The nanobody in this study covers a patch of an ABM domain-containing protein where a helical surface meets the edge of a β-sheet. The patch mixes aliphatic side chains with acidic, basic and amide groups.

Target: MISITAIIKSKQENIEQVRNMVHHLVTETRKEDACIRYDLHTAENVFIIWEEWKDQAGLDIHNNQSYLQDFITKSETLTASPIQVYKTIQSL

Starting binder: QVQLQESGGGSVQPGGSLTLSCAASGYTVSRYPTGWFRQAPGKENEGVAAIGGSSGITTYADSVKGRFTISRDNAKDTVYLRMNSLKPEDTAIYYCASIQLNYIGGQLRYYWGQGTQVTVSS

Predicted starting complex, target first:
């Protein structure tokens, strides 16, 4: 099981567009068989996603999805900073 | 090994045009998104334009829409940024980057070029 936290910080003027893009991303990602968890949390212009994946093979399939690559492409001019992605281990 | 090399920077008067090139090796430009970014003195790095991997979709920062065009030549593994109607505020070091979904260490990876200077002044 692979745990990932993604943090997406929108430019203030782009919040609604980024929100819509993130909602679409979540909807499509949850359809993938290897996706155990894809939980979105939002604080103003910050979108935080906690992800759990069955294995690396499933995550590799996700990373090659066109909808994810399109999301990343569109976000590069909409976000205030580069998207942060952390592979995590539960500490407590 | 992923490598990117920018070229085509230089000095130009306001209203002028430049075309930047980003030659890629170690990957195919149609597989991963490629972006152009810029950093002016004392400012944070900002995304200027990006082109999607397989889809070829494009996006632009509002400050450059209608003036800049991103494109690519898949046969040459090269991404271009055509910059028209240049303004003094476009002065910056311009970088291209490959944005790869390779979670080495569990993080997205940006492979940066070395940068090319664009100066817009009279």
């Amino acid at each position: 099981m692979i745990s990932i936290t993604a943090i997406i910080k929108s430019k203030q003027e782009n919040i609604e567009q980024v929100r819509n893009m993130v909602h679409h991303l979540v909807t499509e990602t949850r359809k993938e068989d290897a996706c155990i968890r894809y939980d979105l949390h939002t604080a103003e212009n910050v979108f935080i996603i906690w992800e759990e994946w069955k294995d690396q093979a499933g995550l590799d399939i996700h990373n090659n999805q066109s909808y994810l690559q399109d999301f990343i492409t569109k976000s590069e001019t909409l976000t205030a900073s580069p998207i942060q992605v952390y592979k995590t281990i539960q500490s407590l | 090994q992923v490598q990117l090399q920018e070229s085509g920077g230089g000095s130009v008067q306001p209203g002028g045009s430049l075309t930047l090139s980003c030659a890629a090796s170690g990957y195919t430009v149609s597989r991963y998104p490629t972006g152009w970014f810029r950093q002016a003195p004392g400012k944070e790095n900002e995304g200027v334009a990006a082109i999607g991997g397989s889809s070829g979709i494009t996006t632009y920062a509002d400050s450059v829409k209608g003036r800049f065009t991103i494109s690519r030549d898949n046969a040459k593994d090269t991404v271009y940024l055509r910059m028209n109607s240049l303004k003094p505020e476009d002065t910056a070091i311009y970088y291209c980057a490959s944005i790869q979904l390779n979670y080495i260490g569990g993080q997205l990876r940006y492979y940066w070029g070395q940068g090319t200077q664009v100066t817009v002044s009279s």

Numbering runs sequentially along each chain, with no antibody scheme applied. Every structure and binding outcome described here is computed, and none is measured.

At the start, the binder's CDR2 lies along a target helix: Ser55 hydrogen-bonds to Asp70, Thr59 does so to Thr77, and Ile57 rests against Asp70, Thr73 and Lys74. CDR3 reaches from the target's Ile72 and Glu76 across to the strand carrying Val85 and Lys87.

## Mutant 1: G105E

The G105E mutant is predicted to engage the target more strongly than the starting binder. Gly105, in CDR3, only grazes the target's Lys87, and the glutamate finds no lasting partner, so the contacts do not explain the gain. Replacing a flexible glycine may steady the loop. G105E is carried forward.

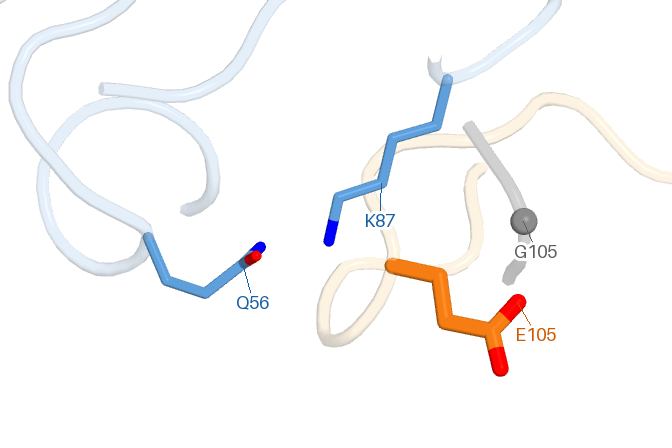
G105E near the target's Gln56 and Lys87, with the old binder laid onto the new pose; old side chains are gray, new ones orange and target residues blue. The close-ups each come from a single predicted structure, whose polar contacts are dashed; the discussion ignores those that don't recur across predictions.

## Mutant 2: G106Y

Compared with the best design so far, G106Y produces roughly equivalent predicted binding. The CDR3 glycine brushes the target's Val85, and the tyrosine skims both Val85 and Lys87. A large ring is accommodated but makes little use of its surface, and the mutation is set aside.

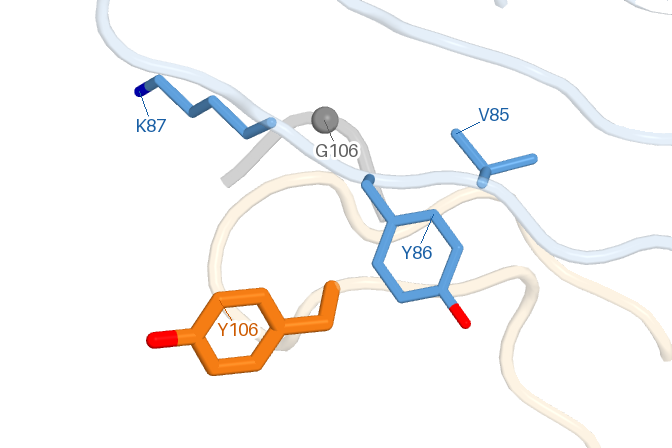
G106Y beside the target's Val85, Tyr86 and Lys87, with the old binder laid onto the new pose.

## Mutant 3: A50I

With A50I, the computed strength of binding stays about the same. In the best design so far, Ala50 of CDR2 touches the target's Thr73, and isoleucine extends that contact to Glu76. There seems to be room for more hydrocarbon, but little reward for placing it beside a charged residue. Alanine stays.

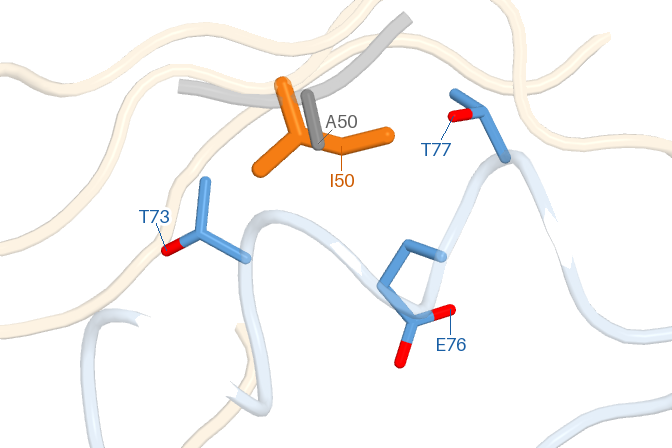
A50I with the target's Thr73, Glu76 and Thr77.

## Mutant 4: A50G, L101K, E105L

The mutant combining A50G, L101K and E105L is expected to bind less tightly than the best design so far. It adopts a different pose, in which Gly50 gives up the target's Thr73 for a backbone hydrogen bond to Asn64. In CDR3, Leu101 lies against the target's Asn63, Leu68 and Ile72, whereas lysine hydrogen-bonds to Asn63 and touches Val85, leaving the other two behind. Leu105 only brushes the target's Tyr86. Losing a hydrophobic fit at 101 is a plausible cost, though the mutations cannot be separated. None is kept.

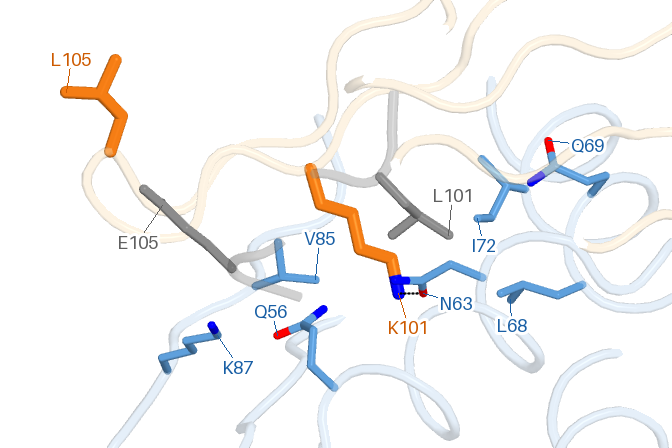
L101K and E105L among the target's Gln56, Asn63, Leu68, Gln69, Ile72, Val85 and Lys87.

## Mutant 5: P33L

If the binder takes on P33L, its predicted engagement is severely impaired. Pro33 in CDR1 sits against Ile72 and Thr73 on the target helix, and with leucine no reliable placement of the binder emerges. Both residues are nonpolar, so the likelier trouble is leucine's longer reach at a close approach. Proline remains.

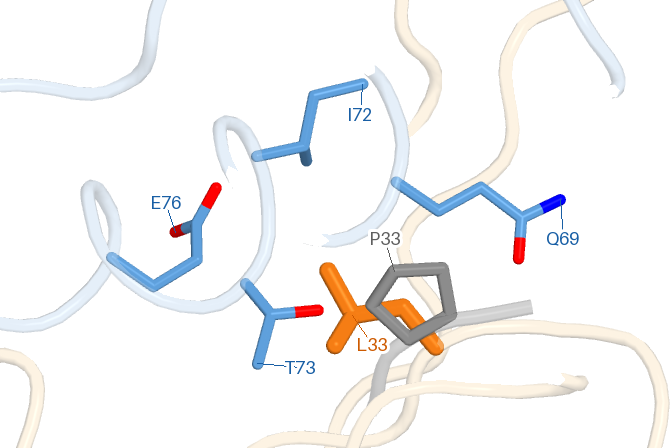
P33L with the target's Gln69, Ile72, Thr73 and Glu76.

## Mutant 6: N102P

The N102P mutant engages the target less strongly than the best design so far in the prediction. Asn102 has no stable target contact, and proline merely grazes Asn63. Elsewhere, the binder's Pro33 loses the target's Thr73, and its Leu108 loses Ile83. Proline restricts the backbone and removes an amide hydrogen, which may reshape CDR3. The mutation is dropped.

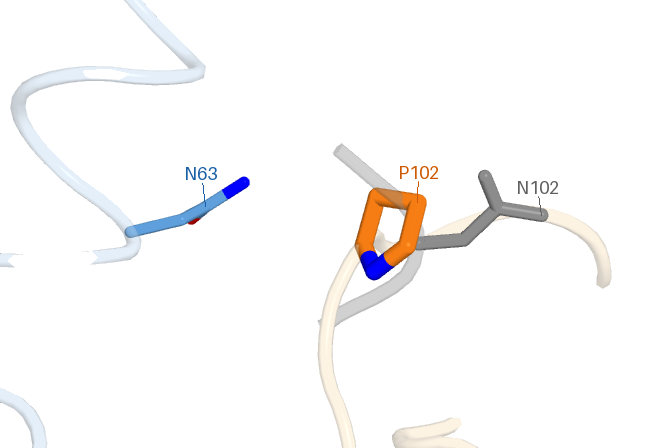
N102P beside the target's Asn63.

## Mutant 7: T59Q, I104L, L108I

Together, T59Q, I104L and L108I produce much looser predicted binding than the best design so far. Beforehand, the binder's Thr59 hydrogen-bonds to Thr77 and also touches Thr73 and Lys74, Leu108 lies on the target's Ile83 and Val85, and Ile104 has no regular partner. The mutant yields no trustworthy pose. A longer donor at 59 or different branching at 108 could spoil a close fit, but the cause is unresolved and all are discarded.

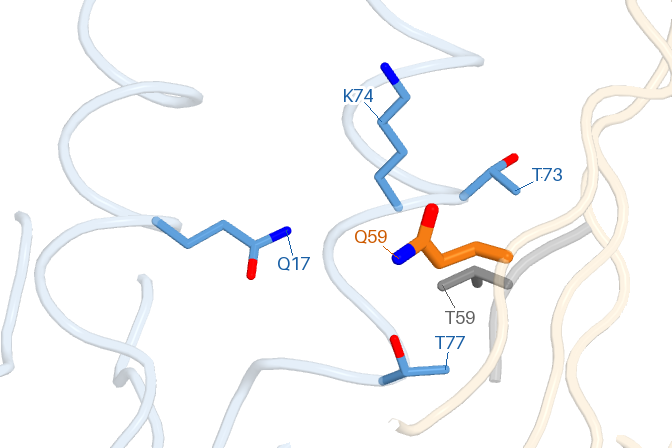
T59Q with the target's Gln17, Thr73, Lys74 and Thr77.

## Mutant 8: P33T, I104G, G106Y

With P33T, I104G and G106Y, the computed strength of binding grows greatly over the best design so far. Where Pro33 lies against the target's Ile72 and Thr73, the similarly compact threonine keeps Thr73 and hydrogen-bonds to it. Gly104 lightly approaches the target's Gln56 and Asp60, where isoleucine has no steady contact.

Position 106 goes from brushing Val85 to lying against the target's Ile4, Leu59 and Lys87, with hydrogen bonds to Gln56 and Lys87. Tyrosine suits this mixed site, offering a ring for the aliphatic surface and polar atoms for its rim. The binder's Gln107 also settles on the target's Val85 and hydrogen-bonds to its backbone. In exchange, the binder's Thr59, Ile99 and Leu101 lose Thr73, Ile72 and Leu68, respectively.

G106Y alone is neutral in mutant 2, so the gain needs at least one of its companions. Glycine at 104 may let the loop turn and seat the ring, but that is untested. All three mutations are carried forward.

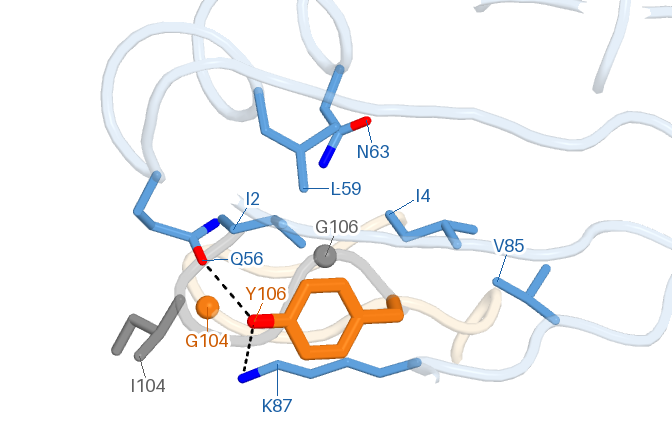
G106Y and I104G with the target's Ile2, Ile4, Gln56, Leu59, Asn63, Val85 and Lys87.

## Mutant 9: T33Y

The T33Y mutant is expected to bind far less tightly than the new best design so far. Thr33 touches and hydrogen-bonds to the target's Thr73, whereas tyrosine leaves the binder without a dependable pose. Its hydroxyl sits at the end of a much larger side chain, and, as with leucine, crowding against the helix is the likely cause. Threonine stays.

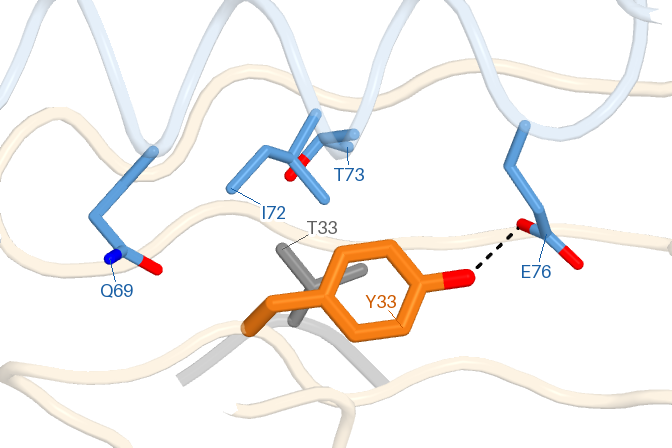
T33Y with the target's Gln69, Ile72, Thr73 and Glu76.

## Mutant 10: T59D, Y103F, G104D

If the binder takes on T59D, Y103F and G104D, its modelled engagement is greatly impaired. The mutations alter Thr59, which hydrogen-bonds to the target's Thr77; Tyr103, which rests on Asp60; and Gly104, which skirts Gln56 and Asp60. No convincing complex results. Aspartate at 59 lacks threonine's donor, and at 104 it could repel the target's Asp60, though neither effect is isolated. The set is rejected.

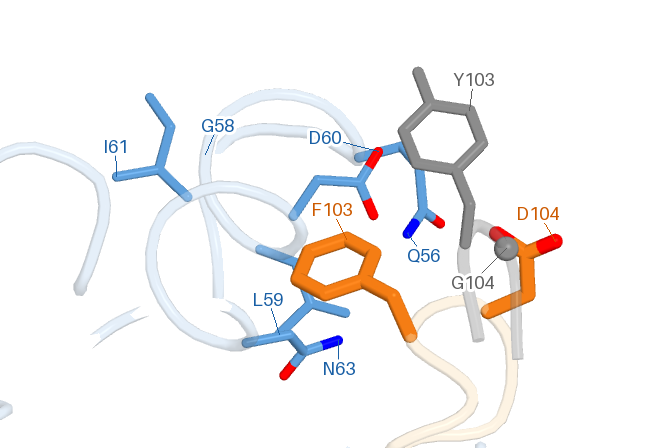
Y103F and G104D near the target's Gln56, Gly58, Leu59, Asp60, Ile61 and Asn63, with the mutant laid onto the earlier design's pose.

## Mutant 11: I99V

The I99V mutant is predicted to engage the target less strongly than the best design so far. Ile99 of CDR3 touches the target's Glu76, and valine touches both Glu76 and Ile72. However, the binder's Gln107 loses its hydrogen bond to the Val85 backbone. Removing a single carbon may let the loop settle differently, at a cost farther along. Isoleucine is retained.

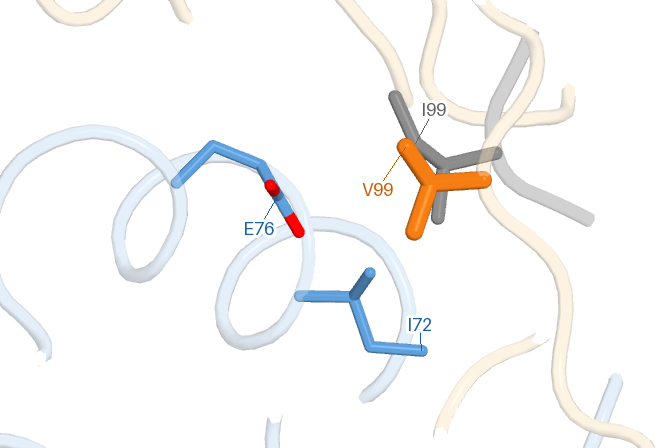
I99V with the target's Ile72 and Glu76.

## Mutant 12: I99Y

Compared with the best design so far, I99Y produces far looser computed binding. The ring trades isoleucine's contact with Glu76 for the target's Ile72 and Val85, and the pose shifts. CDR1 gains hydrogen bonds to the target's Asn64 and Gln69, but Ser55 releases Asp70, and Tyr106 loses Ile4 and its bond to Gln56. Taken with valine, this suggests that position 99 needs a closely matched size. Ile99 stays.

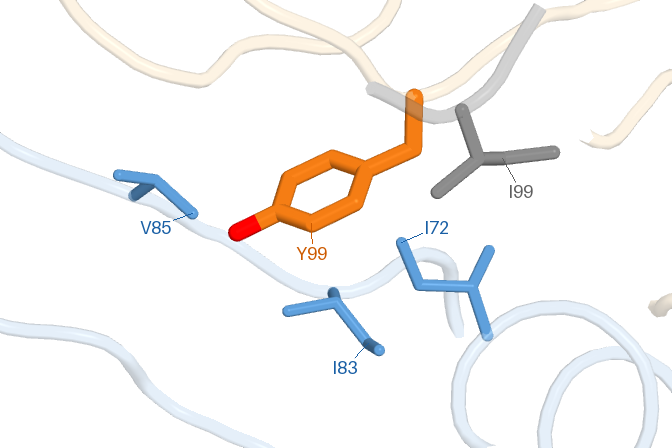
I99Y with the target's Ile72, Ile83 and Val85, the old binder laid onto the new pose.

## Mutant 13: Q107F

With Q107F, the predicted strength of binding shrinks relative to the best design so far. Phenylalanine still lies on the target's Val85, but cannot reproduce glutamine's hydrogen bond to that backbone. The binder's Tyr106 also loses its bond to Lys87, and Ala50 leaves Glu76. New nonpolar contacts from Ile99, Leu101 and Leu108 apparently do not compensate, and the mutation is not kept.

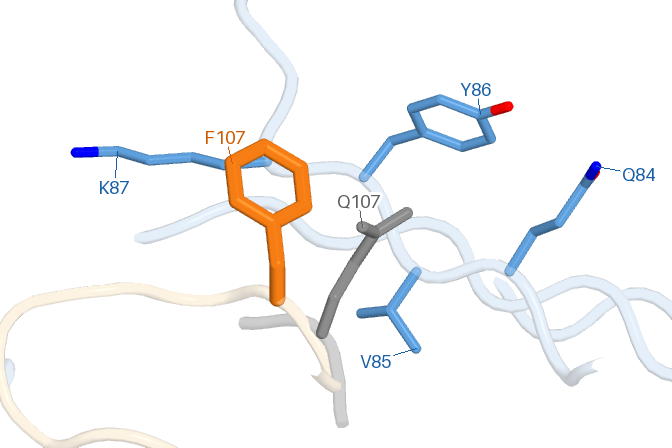
Q107F along the target's Gln84, Val85, Tyr86 and Lys87.

## Mutant 14: A50N

The A50N mutant is expected to bind much less tightly than the best design so far. Asparagine touches the target's Glu76 just as alanine does, but the binder's Phe37 loses Glu76 and its Thr59 loses Thr77, hydrogen bond included. Tyr32 and Tyr103 pick up contacts elsewhere. Since the larger isoleucine is tolerated in an earlier background, a poorly satisfied amide seems a likelier problem than bulk. Alanine remains.

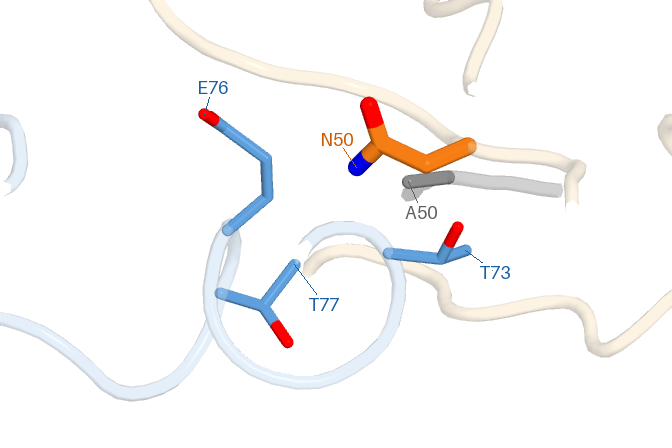
A50N with the target's Thr73, Glu76 and Thr77.

## Mutant 15: Q107G

If the binder takes on Q107G, its predicted engagement is impaired. Glycine only grazes the target's Val85 and loses the hydrogen bond to its backbone. Tyr106 no longer bonds to Gln56, and Ala50 and Ile57 lose helix contacts, although Thr59 and Leu101 regain some. A large and a small replacement both cost binding in the models, which points to glutamine's amide as the useful feature. Gln107 stays.

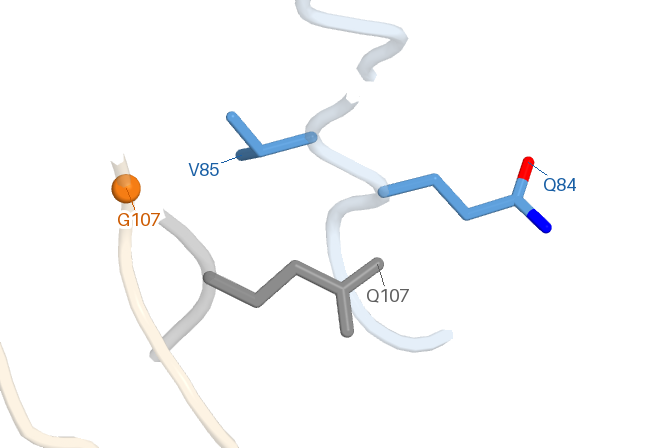
Q107G beside the target's Gln84 and Val85.

## Mutant 16: I57R, L101F, G104A

The mutant carrying I57R, L101F and G104A is computed to engage the target far less strongly than the best design so far. Before mutation, Ile57 spans the target's Asp70, Thr73 and Lys74, Leu101 meets Asn63, and Gly104 passes close to Gln56 and Asp60. Afterward the binder cannot be placed with confidence. Each side chain grows, and arginine brings positive charge toward Lys74 as well as Asp70, but no single cause can be assigned. None is adopted.

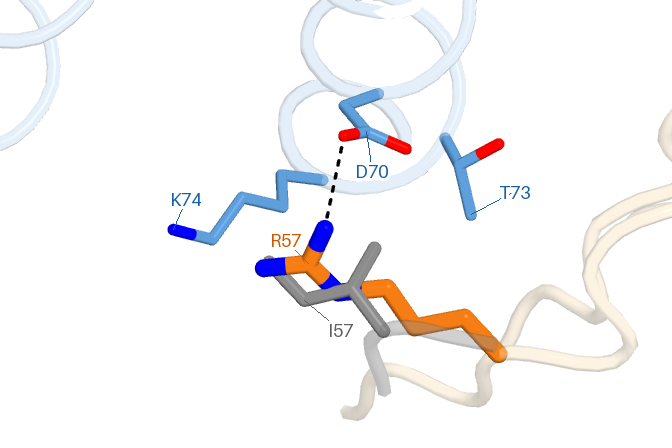
I57R with the target's Asp70, Thr73 and Lys74.

## Mutant 17: G52H, Y103K, G104K

Compared with the best design so far, G52H, Y103K and G104K together produce much looser predicted binding. In CDR2, Gly52 only brushes the target's Thr73, while histidine presses on Gln69 and Thr73. Lys103 keeps tyrosine's contact with Asp60 but shows no salt bridge, and Lys104 loses glycine's faint contacts. Ser55 loses its bond to Asp70 and Ile57 leaves Thr73, while Tyr106 gains contact with Ile2 and Gln56 but loses its bond to Lys87. Histidine may wedge CDR2 off the helix, though the lysines could share the blame. The set is discarded.

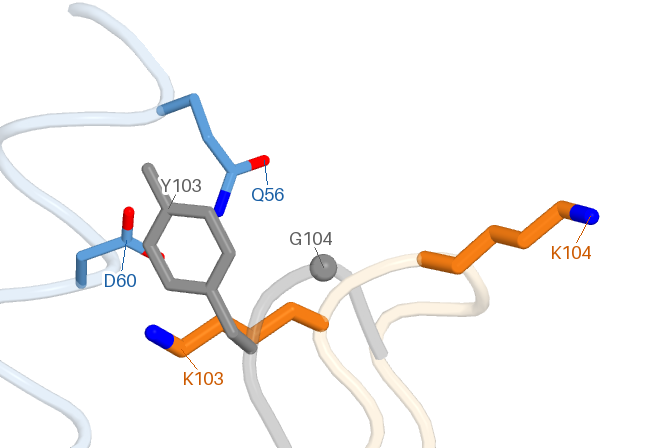
Y103K and G104K with the target's Gln56 and Asp60.

## The final design

The best design overall is mutant 8, which carries P33T, I104G, G105E and G106Y. It is predicted to bind far better than the start, with moderate confidence in the modelled interface.

Final binder: QVQLQESGGGSVQPGGSLTLSCAASGYTVSRYTTGWFRQAPGKENEGVAAIGGSSGITTYADSVKGRFTISRDNAKDTVYLRMNSLKPEDTAIYYCASIQLNYGEYQLRYYWGQGTQVTVSS

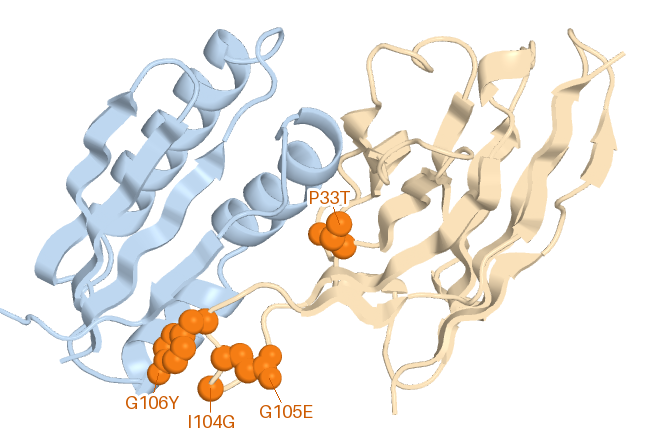
The whole final complex, with the target pale blue, the binder pale orange and the side chains that differ from the start as orange spheres.

The predictions favor a binder that holds both the helix and the strand edge. Against the target's Asp70 to Thr77, they favor compact side chains: threonine at binder position 33, a nonpolar residue such as alanine at 50 and isoleucine at 99. Ser55, Thr59 and Tyr110 supply hydroxyls to the target's Asp70, Thr77 and Glu76, with Ile57 lying along the helix, though none of these is tested alone.

Toward the strand, they favor Tyr106 against the target's Ile4, Leu59 and Lys87, in a design that also carries Thr33, Gly104 and Glu105, and Gln107 to bond with the Val85 backbone. They disfavor bulk at 33, asparagine at 50, a smaller or aromatic residue at 99, proline at 102 and loss of the amide at 107. A new contact appears to be worth little on this surface when it displaces the hydrogen bonds already holding the binder in place.